Sequence variants of a minibinder against a Raf kinase inhibitor-like protein

The target was a YbhB/YbcL family Raf kinase inhibitor-like protein, with the sequence: MNIQTDFSTIPDQYAKQAPEELKIDGTPILSFPFTVSGVSENALYLHWMFVDPDSIPVCGFQWNHWAAANVPIAALQSGSAASVSIPEDFSRKVELIAPEAMQGKNSEASALLGHKNPKITTGYVGPTPPDADHEYHLIVWATTEPLKKLSQGFWFNELEREIRDAQEAPERAEVFLVGRV

The starting minibinder had the sequence: MDVDLEEMREYLRREVEDPEKAEELYEILLFVKGFADENPEHADIFDGLDFETLQDYLEYIYNLLQAHPGMSREEAVEKFVDRLRRLRNMGTQ

A model of the two together, with the target as the first chain:
Amino acid sequence: MNIQTDFSTIPDQYAKQAPEELKIDGTPILSFPFTVSGVSENALYLHWMFVDPDSIPVCGFQWNHWAAANVPIAALQSGSAASVSIPEDFSRKVELIAPEAMQGKNSEASALLGHKNPKITTGYVGPTPPDADHEYHLIVWATTEPLKKLSQGFWFNELEREIRDAQEAPERAEVFLVGRV
Amino acid sequence: MDVDLEEMREYLRREVEDPEKAEELYEILLFVKGFADENPEHADIFDGLDFETLQDYLEYIYNLLQAHPGMSREEAVEKFVDRLRRLRNMGTQ
Repeated sequence: MNIQTDFSTIPDQYAKQAPEELKIDGTPILSFPFTVSGVSENALYLHWMFVDPDSIPVCGFQWNHWAAANVPIAALQSGSAASVSIPEDFSRKVELIAPEAMQGKNSEASALLGHKNPKITTGYVGPTPPDADHEYHLIVWATTEPLKKLSQGFWFNELEREIRDAQEAPERAEVFLVGRV
Repeated sequence: MDVDLEEMREYLRREVEDPEKAEELYEILLFVKGFADENPEHADIFDGLDFETLQDYLEYIYNLLQAHPGMSREEAVEKFVDRLRRLRNMGTQ
């Protein structure tokens, strides 16, 4: 299983340099597209995380940018079954495309940041590195069954636990993407 | 810092199961109010807080003090402010 993007540096429309119409309260909200290839024929669900570990020197912990769970592969297939395409703006379109899927709380939901707009505390928020270019991690898993113990607005640690507990050695892929300062 | 201290004390007594912890959080609140009033450059942190957000801040400071027995309240509040500034530098406003 492999993750494919048309870029290695996250384009401006998905990130800090996005125009204001693609931001809520200064936060980039347009999720980038990506493709997952070489998924096993038995896999039925995708799950993913998009995270910034280069935030650790900045604020003391990893910044969590996007998590999705129980995304049905059948909802994303176009043509032959070997390739699964996540479209641009999937994060805001999930109820239309894959209504049974769930999205997690990102780090804008941190209690120390106060009560922020709910539209930016769950789902995708784009890179906004304050100090330098950061290396972001997109991690995708594929499973044969849905994860059973998650609800909308789950925390990233809950997804990691459910992946580990649901299936021995689930298919996994990872790519590194640059977010510009 | 603009907060109704009596209403916040009653809020903490309702929301915090351990009455001893609730009163300790109130004592931390009194200190934080004094700190905030002496440091107006942090008004963006301490002004306009709802009770739920203020409770979250007080509990963070409480946990620092519990984890570090030699730490003063001033030291804990300064570390809280520094941490919050670093978080806001990562987050968006």

All structures and outcomes below came from a predictive model, not from measurement, and real binding may differ.

In the first round, Y57P in helix 3 of the binder was predicted to be damaging, and the starting design remained the parent sequence, the best so far and the basis for the next variant. Neither version could be placed reliably on the target, so contacts offered no explanation, although proline lacks a backbone amide hydrogen and may have disturbed the helix.

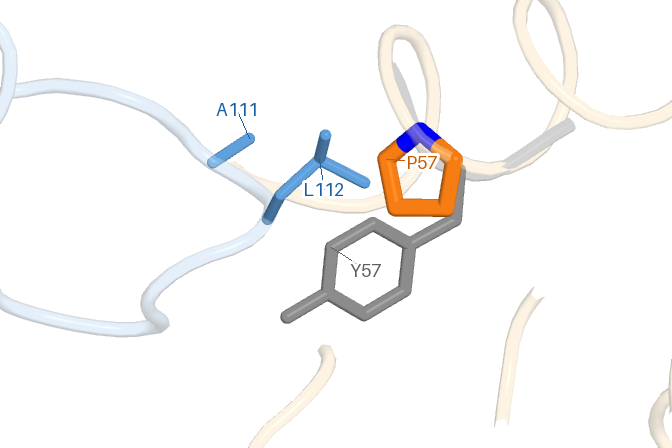
Y57P beside target A111 and L112, with the old binder laid onto the new pose; in the close-ups, the old side chain is gray, the new one orange and target residues blue. In every panel, a dashed line is a polar contact in that particular model; only those that persist from model to model count as bonds in the text.

F80L, in helix 4, decreased predicted affinity and was set aside. The binding mode was uncertain with either residue, so the effect of trading an aromatic ring for a smaller aliphatic side chain could not be traced to a contact.

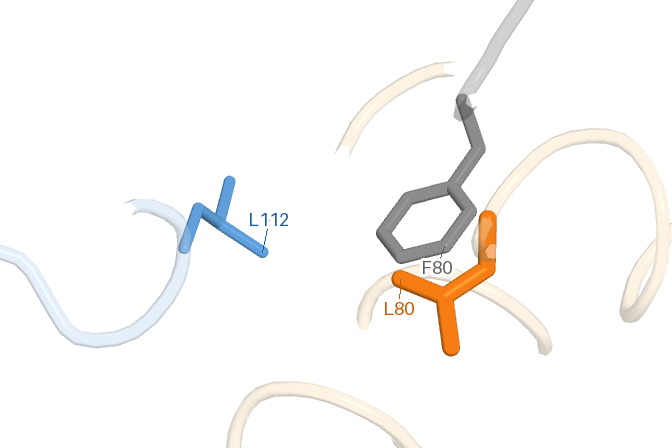
F80L with target L112.

The pair R83A and Q93E left predicted affinity about the same and was not retained. It removed a positive charge from helix 4 and added a negative one to the terminal loop, but the binder's position on the target remained unresolved.

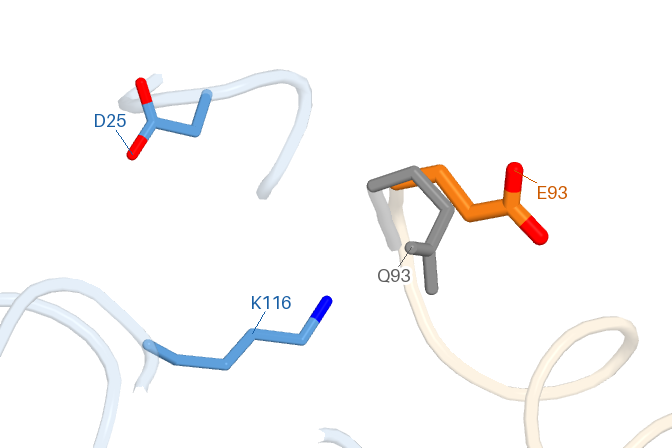
Q93E with target D25 and K116.

N89A, in helix 4, was expected to enhance affinity and gave a new parent sequence. The binder now adopted a well-defined pose in which A89 rested against target P130. A methyl group probably suited the nonpolar proline ring better than a polar amide did, and alanine's preference for helices may also have steadied this end of helix 4.

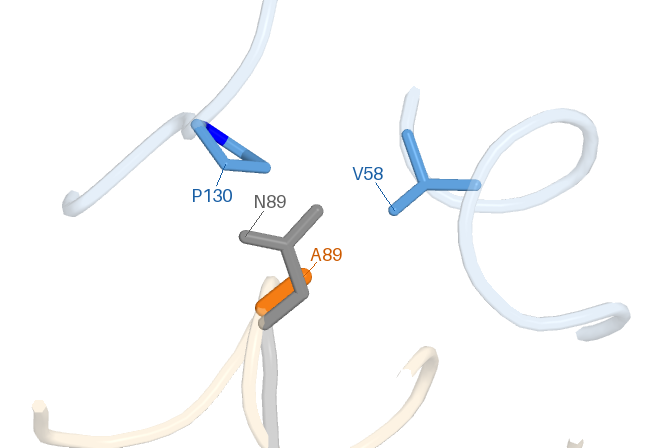
N89A with target V58 and P130.

With R86I and M90I, predicted affinity decreased, and the parent sequence stood. Binder R86 had hydrogen-bonded to the backbone of target V58 and lain against C59. Binder M90 had nestled among target S55, V58, C59, W63 and P130, with a backbone hydrogen bond to T128. The variant had no dependable pose. Isoleucine cannot replace arginine's hydrogen bond, and its branched shape may fit poorly where methionine extended, but the two effects were not separated.

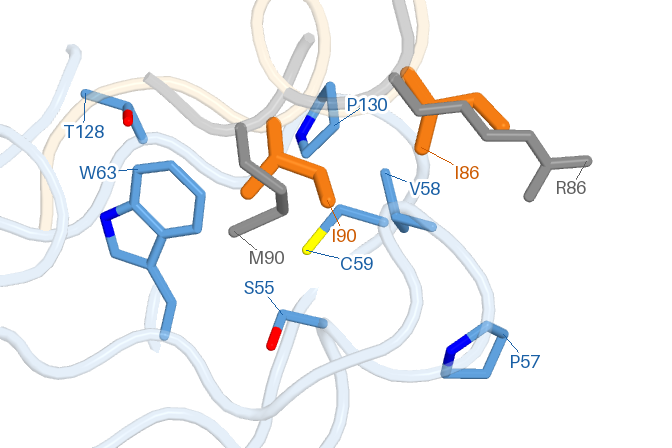
M90I and R86I, with the variant laid onto the earlier design's pose, among target S55, P57, V58, C59, W63, T128 and P130.

The next round combined R83L with G91Y, which was predicted to be damaging, and neither was kept. In the parent sequence, R83 hydrogen-bonded to the backbone of target C59, and G91 grazed target W63, E108 and L113; the variant's placement was uncertain. A tyrosine ring may have been too large for the space beside the glycine, although leucine's inability to form the hydrogen bond could also have contributed.

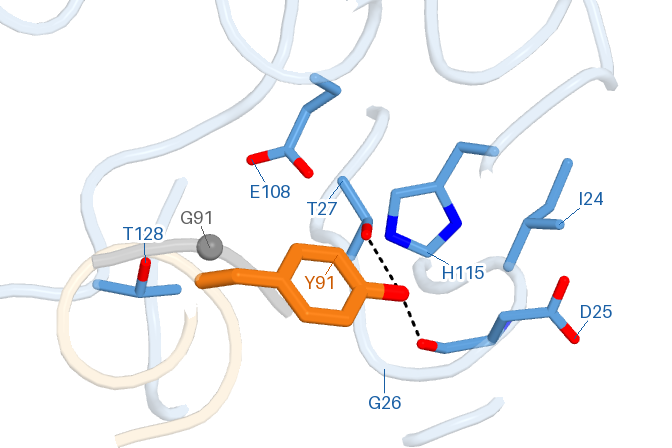
G91Y with target I24, D25, G26, T27, E108, H115 and T128.

E52F together with R86E was expected to reduce affinity and was dropped. Binder E52, in helix 3, had formed a salt bridge with target K116, which phenylalanine cannot make. Nor can a glutamate carboxylate donate the hydrogen bond that R86 had made to the backbone of target V58. Either change could explain why the complex was no longer modelled with confidence.

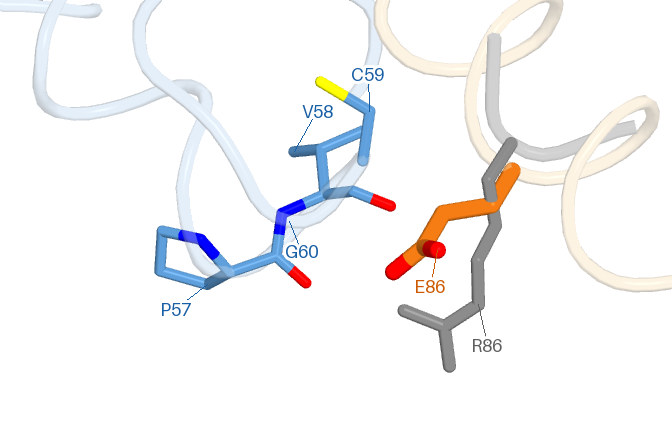
R86E, with the variant laid onto the earlier design's pose, near target P57, V58, C59 and G60.

R83M and T92G were predicted to be tolerated, with no clear change, and the parent sequence stayed as it was. M83 gave up the hydrogen bond to target C59 for marginal contact with target C59, F61 and L112. In the binder's terminal loop, T92 had leaned on target G26 and T27 and bonded through its backbone to E108, whereas G92 only brushed target T128. The lost contacts were apparently dispensable, unless opposing effects cancelled.

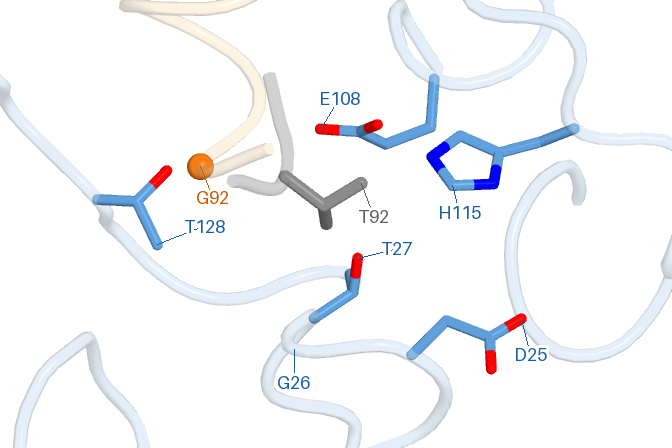
T92G with target D25, G26, T27, E108, H115 and T128.

Predicted affinity increased with T53W and R83Q, and both were carried forward. In helix 3, T53 had scarcely reached target K116, but W53 lay against target L113 and G114 and hydrogen-bonded to the backbone of L112. Binder Q83 preserved the bond to the backbone of target C59. The new contacts pointed to tryptophan, which combines a broad nonpolar face with a hydrogen bond donor, though neither mutation was tested alone.

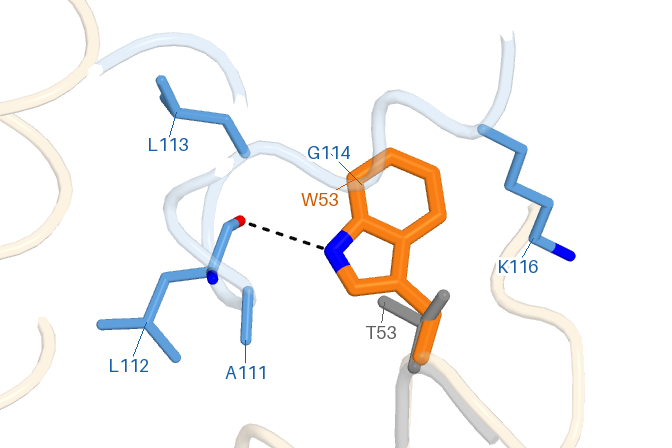
T53W with target A111, L112, L113, G114 and K116.

T92N made little difference to predicted affinity and was not adopted. In this parent sequence, T92 contacted target G26, T27 and E108, with hydrogen bonds to T27, E108 and H115. N92 instead bonded to the backbone of target G26 and rested on T128, while binder Q93 gained a hydrogen bond to target H115. The loop seemed to exchange one set of polar contacts for another of similar value.

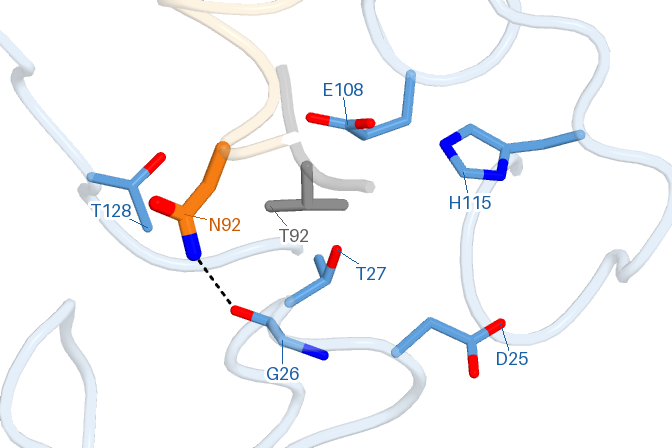
T92N with target D25, G26, T27, E108, H115 and T128.

The charge reversal R88E, in helix 4, was predicted to be damaging and was discarded. Both side chains made only glancing contact with target L113, so the contacts did not explain the result. A less favorable charge balance was one possibility.

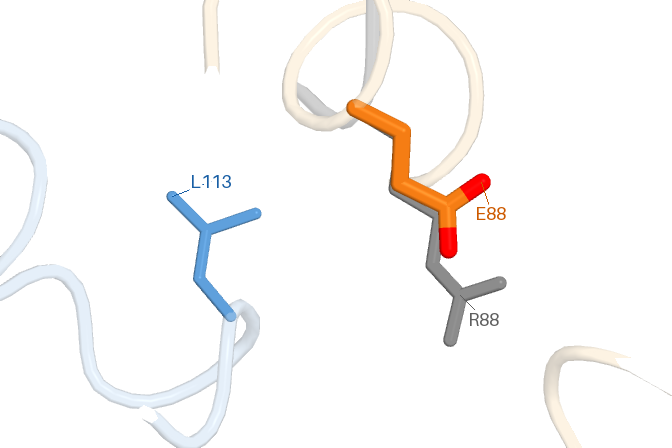
R88E with target L113.

G91S increased predicted affinity and entered the parent sequence. Where glycine had only skimmed the surface, serine hydrogen-bonded to target E108 and sat against L113. The neighboring loop also shifted: binder T92 traded its packing against target G26 and T27, and its bond to T27, for a bond to the G26 backbone and contact with T128, while binder Q93 settled against target H115. Serine was probably small enough to supply a hydroxyl where tyrosine may have been crowded.

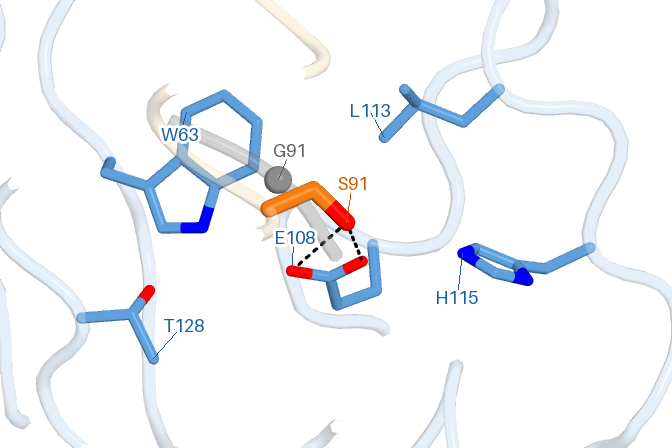
G91S with target W63, E108, L113, H115 and T128.

L84V with T92G was predicted to be advantageous, and both mutations were retained. V84, in helix 4, contacted target L112 as leucine had, and binder L87 gained packing against target L113. G92 lost the bond to target G26 and most of the contact with T128, and binder Q93 no longer rested on target H115. A smaller residue at 84 may have let the helix settle differently, or glycine may have relaxed its end, but neither could be credited individually.

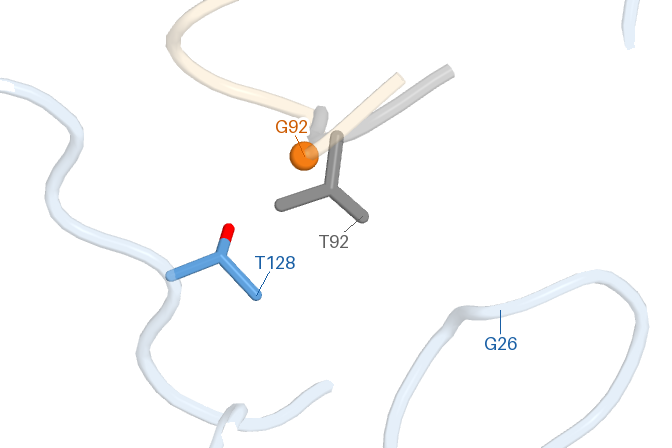
T92G with target G26 and T128.

Introduced together, D56A and F80L were expected to enhance affinity, and they joined the parent sequence. A56, in helix 3, kept the contact with target A111, and L80 kept that with target L112, while binder V84 lost its own contact with L112. Alanine plausibly suited this nonpolar patch better than a charged aspartate. F80L alone had lowered predicted affinity in the starting design, but that background was too different to establish its role here.

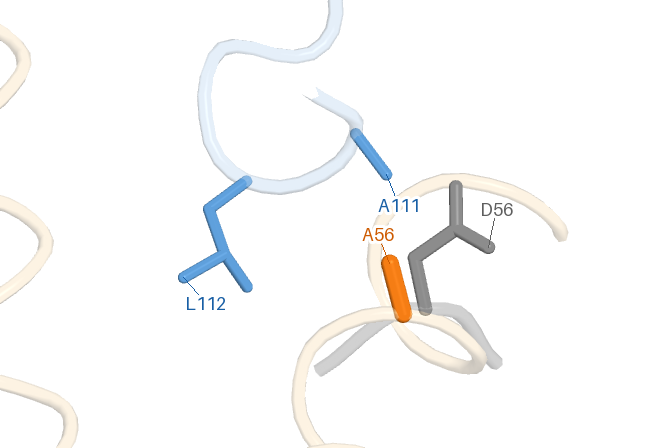
D56A with target A111 and L112.

M90R produced a large decrease in predicted affinity and was rejected. Binder M90 had been surrounded by target S55, V58, C59, W63, P130 and H134, and with arginine no reliable pose remained. The likely cause was the cost of placing a bulky, charged group in a largely nonpolar pocket. Together with the earlier variant containing M90I, this suggested that the pocket favored an unbranched hydrophobic side chain.

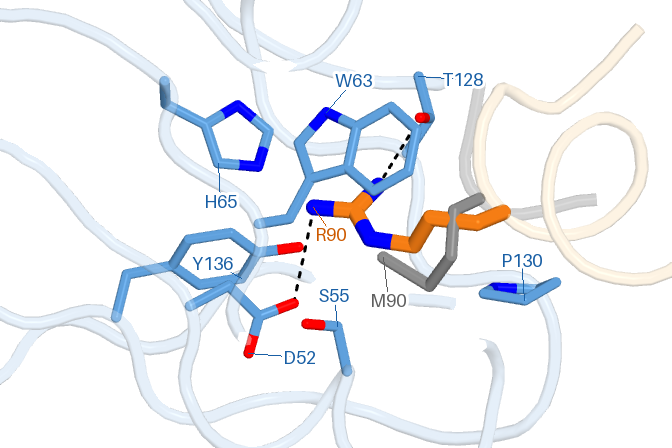
M90R with target D52, S55, W63, H65, T128, P130 and Y136.

The best design overall carried T53W, D56A, F80L, R83Q, L84V, N89A, G91S and T92G. It ranked far above the start and had a confidently predicted interface.

Its sequence was: MDVDLEEMREYLRREVEDPEKAEELYEILLFVKGFADENPEHADIFDGLDFEWLQAYLEYIYNLLQAHPGMSREEAVEKLVDQVRRLRAMSGQ

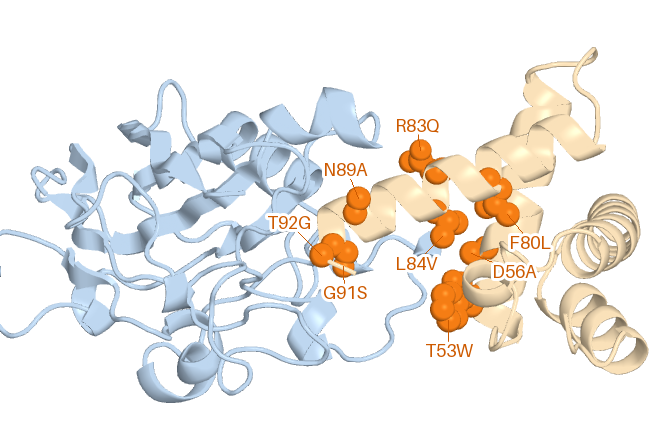
The whole final complex, with the target pale blue, the binder pale orange and side chains that differ from the start as orange spheres.

Overall, the predictions favored a binder that covered two neighboring nonpolar patches. On helix 4, methionine at 90 filled the pocket around target W63, alanine at 89 met target P130, and leucine at 87 linked target C59, F61 and W63 to L112 and L113. The second patch, target A111 to G114, was covered by binder W53, A56, Y57, Y60 and L80, a mixture of aromatic and aliphatic side chains. Around these patches, the favored design offered hydrogen bond donors at 83 and 86 to the backbone of target C59 and V58, a small hydroxyl at 91 to target E108, and acidic residues at 50 and 52 to target K116. Binder position 92 was comparatively permissive. The predictions argued against proline at 57, glutamate at 88, asparagine at 89 and, above all, arginine at 90. With less certainty, because the mutations came in pairs, they also disfavored branching at 90, a large ring at 91, and the loss of binder E52 or R86.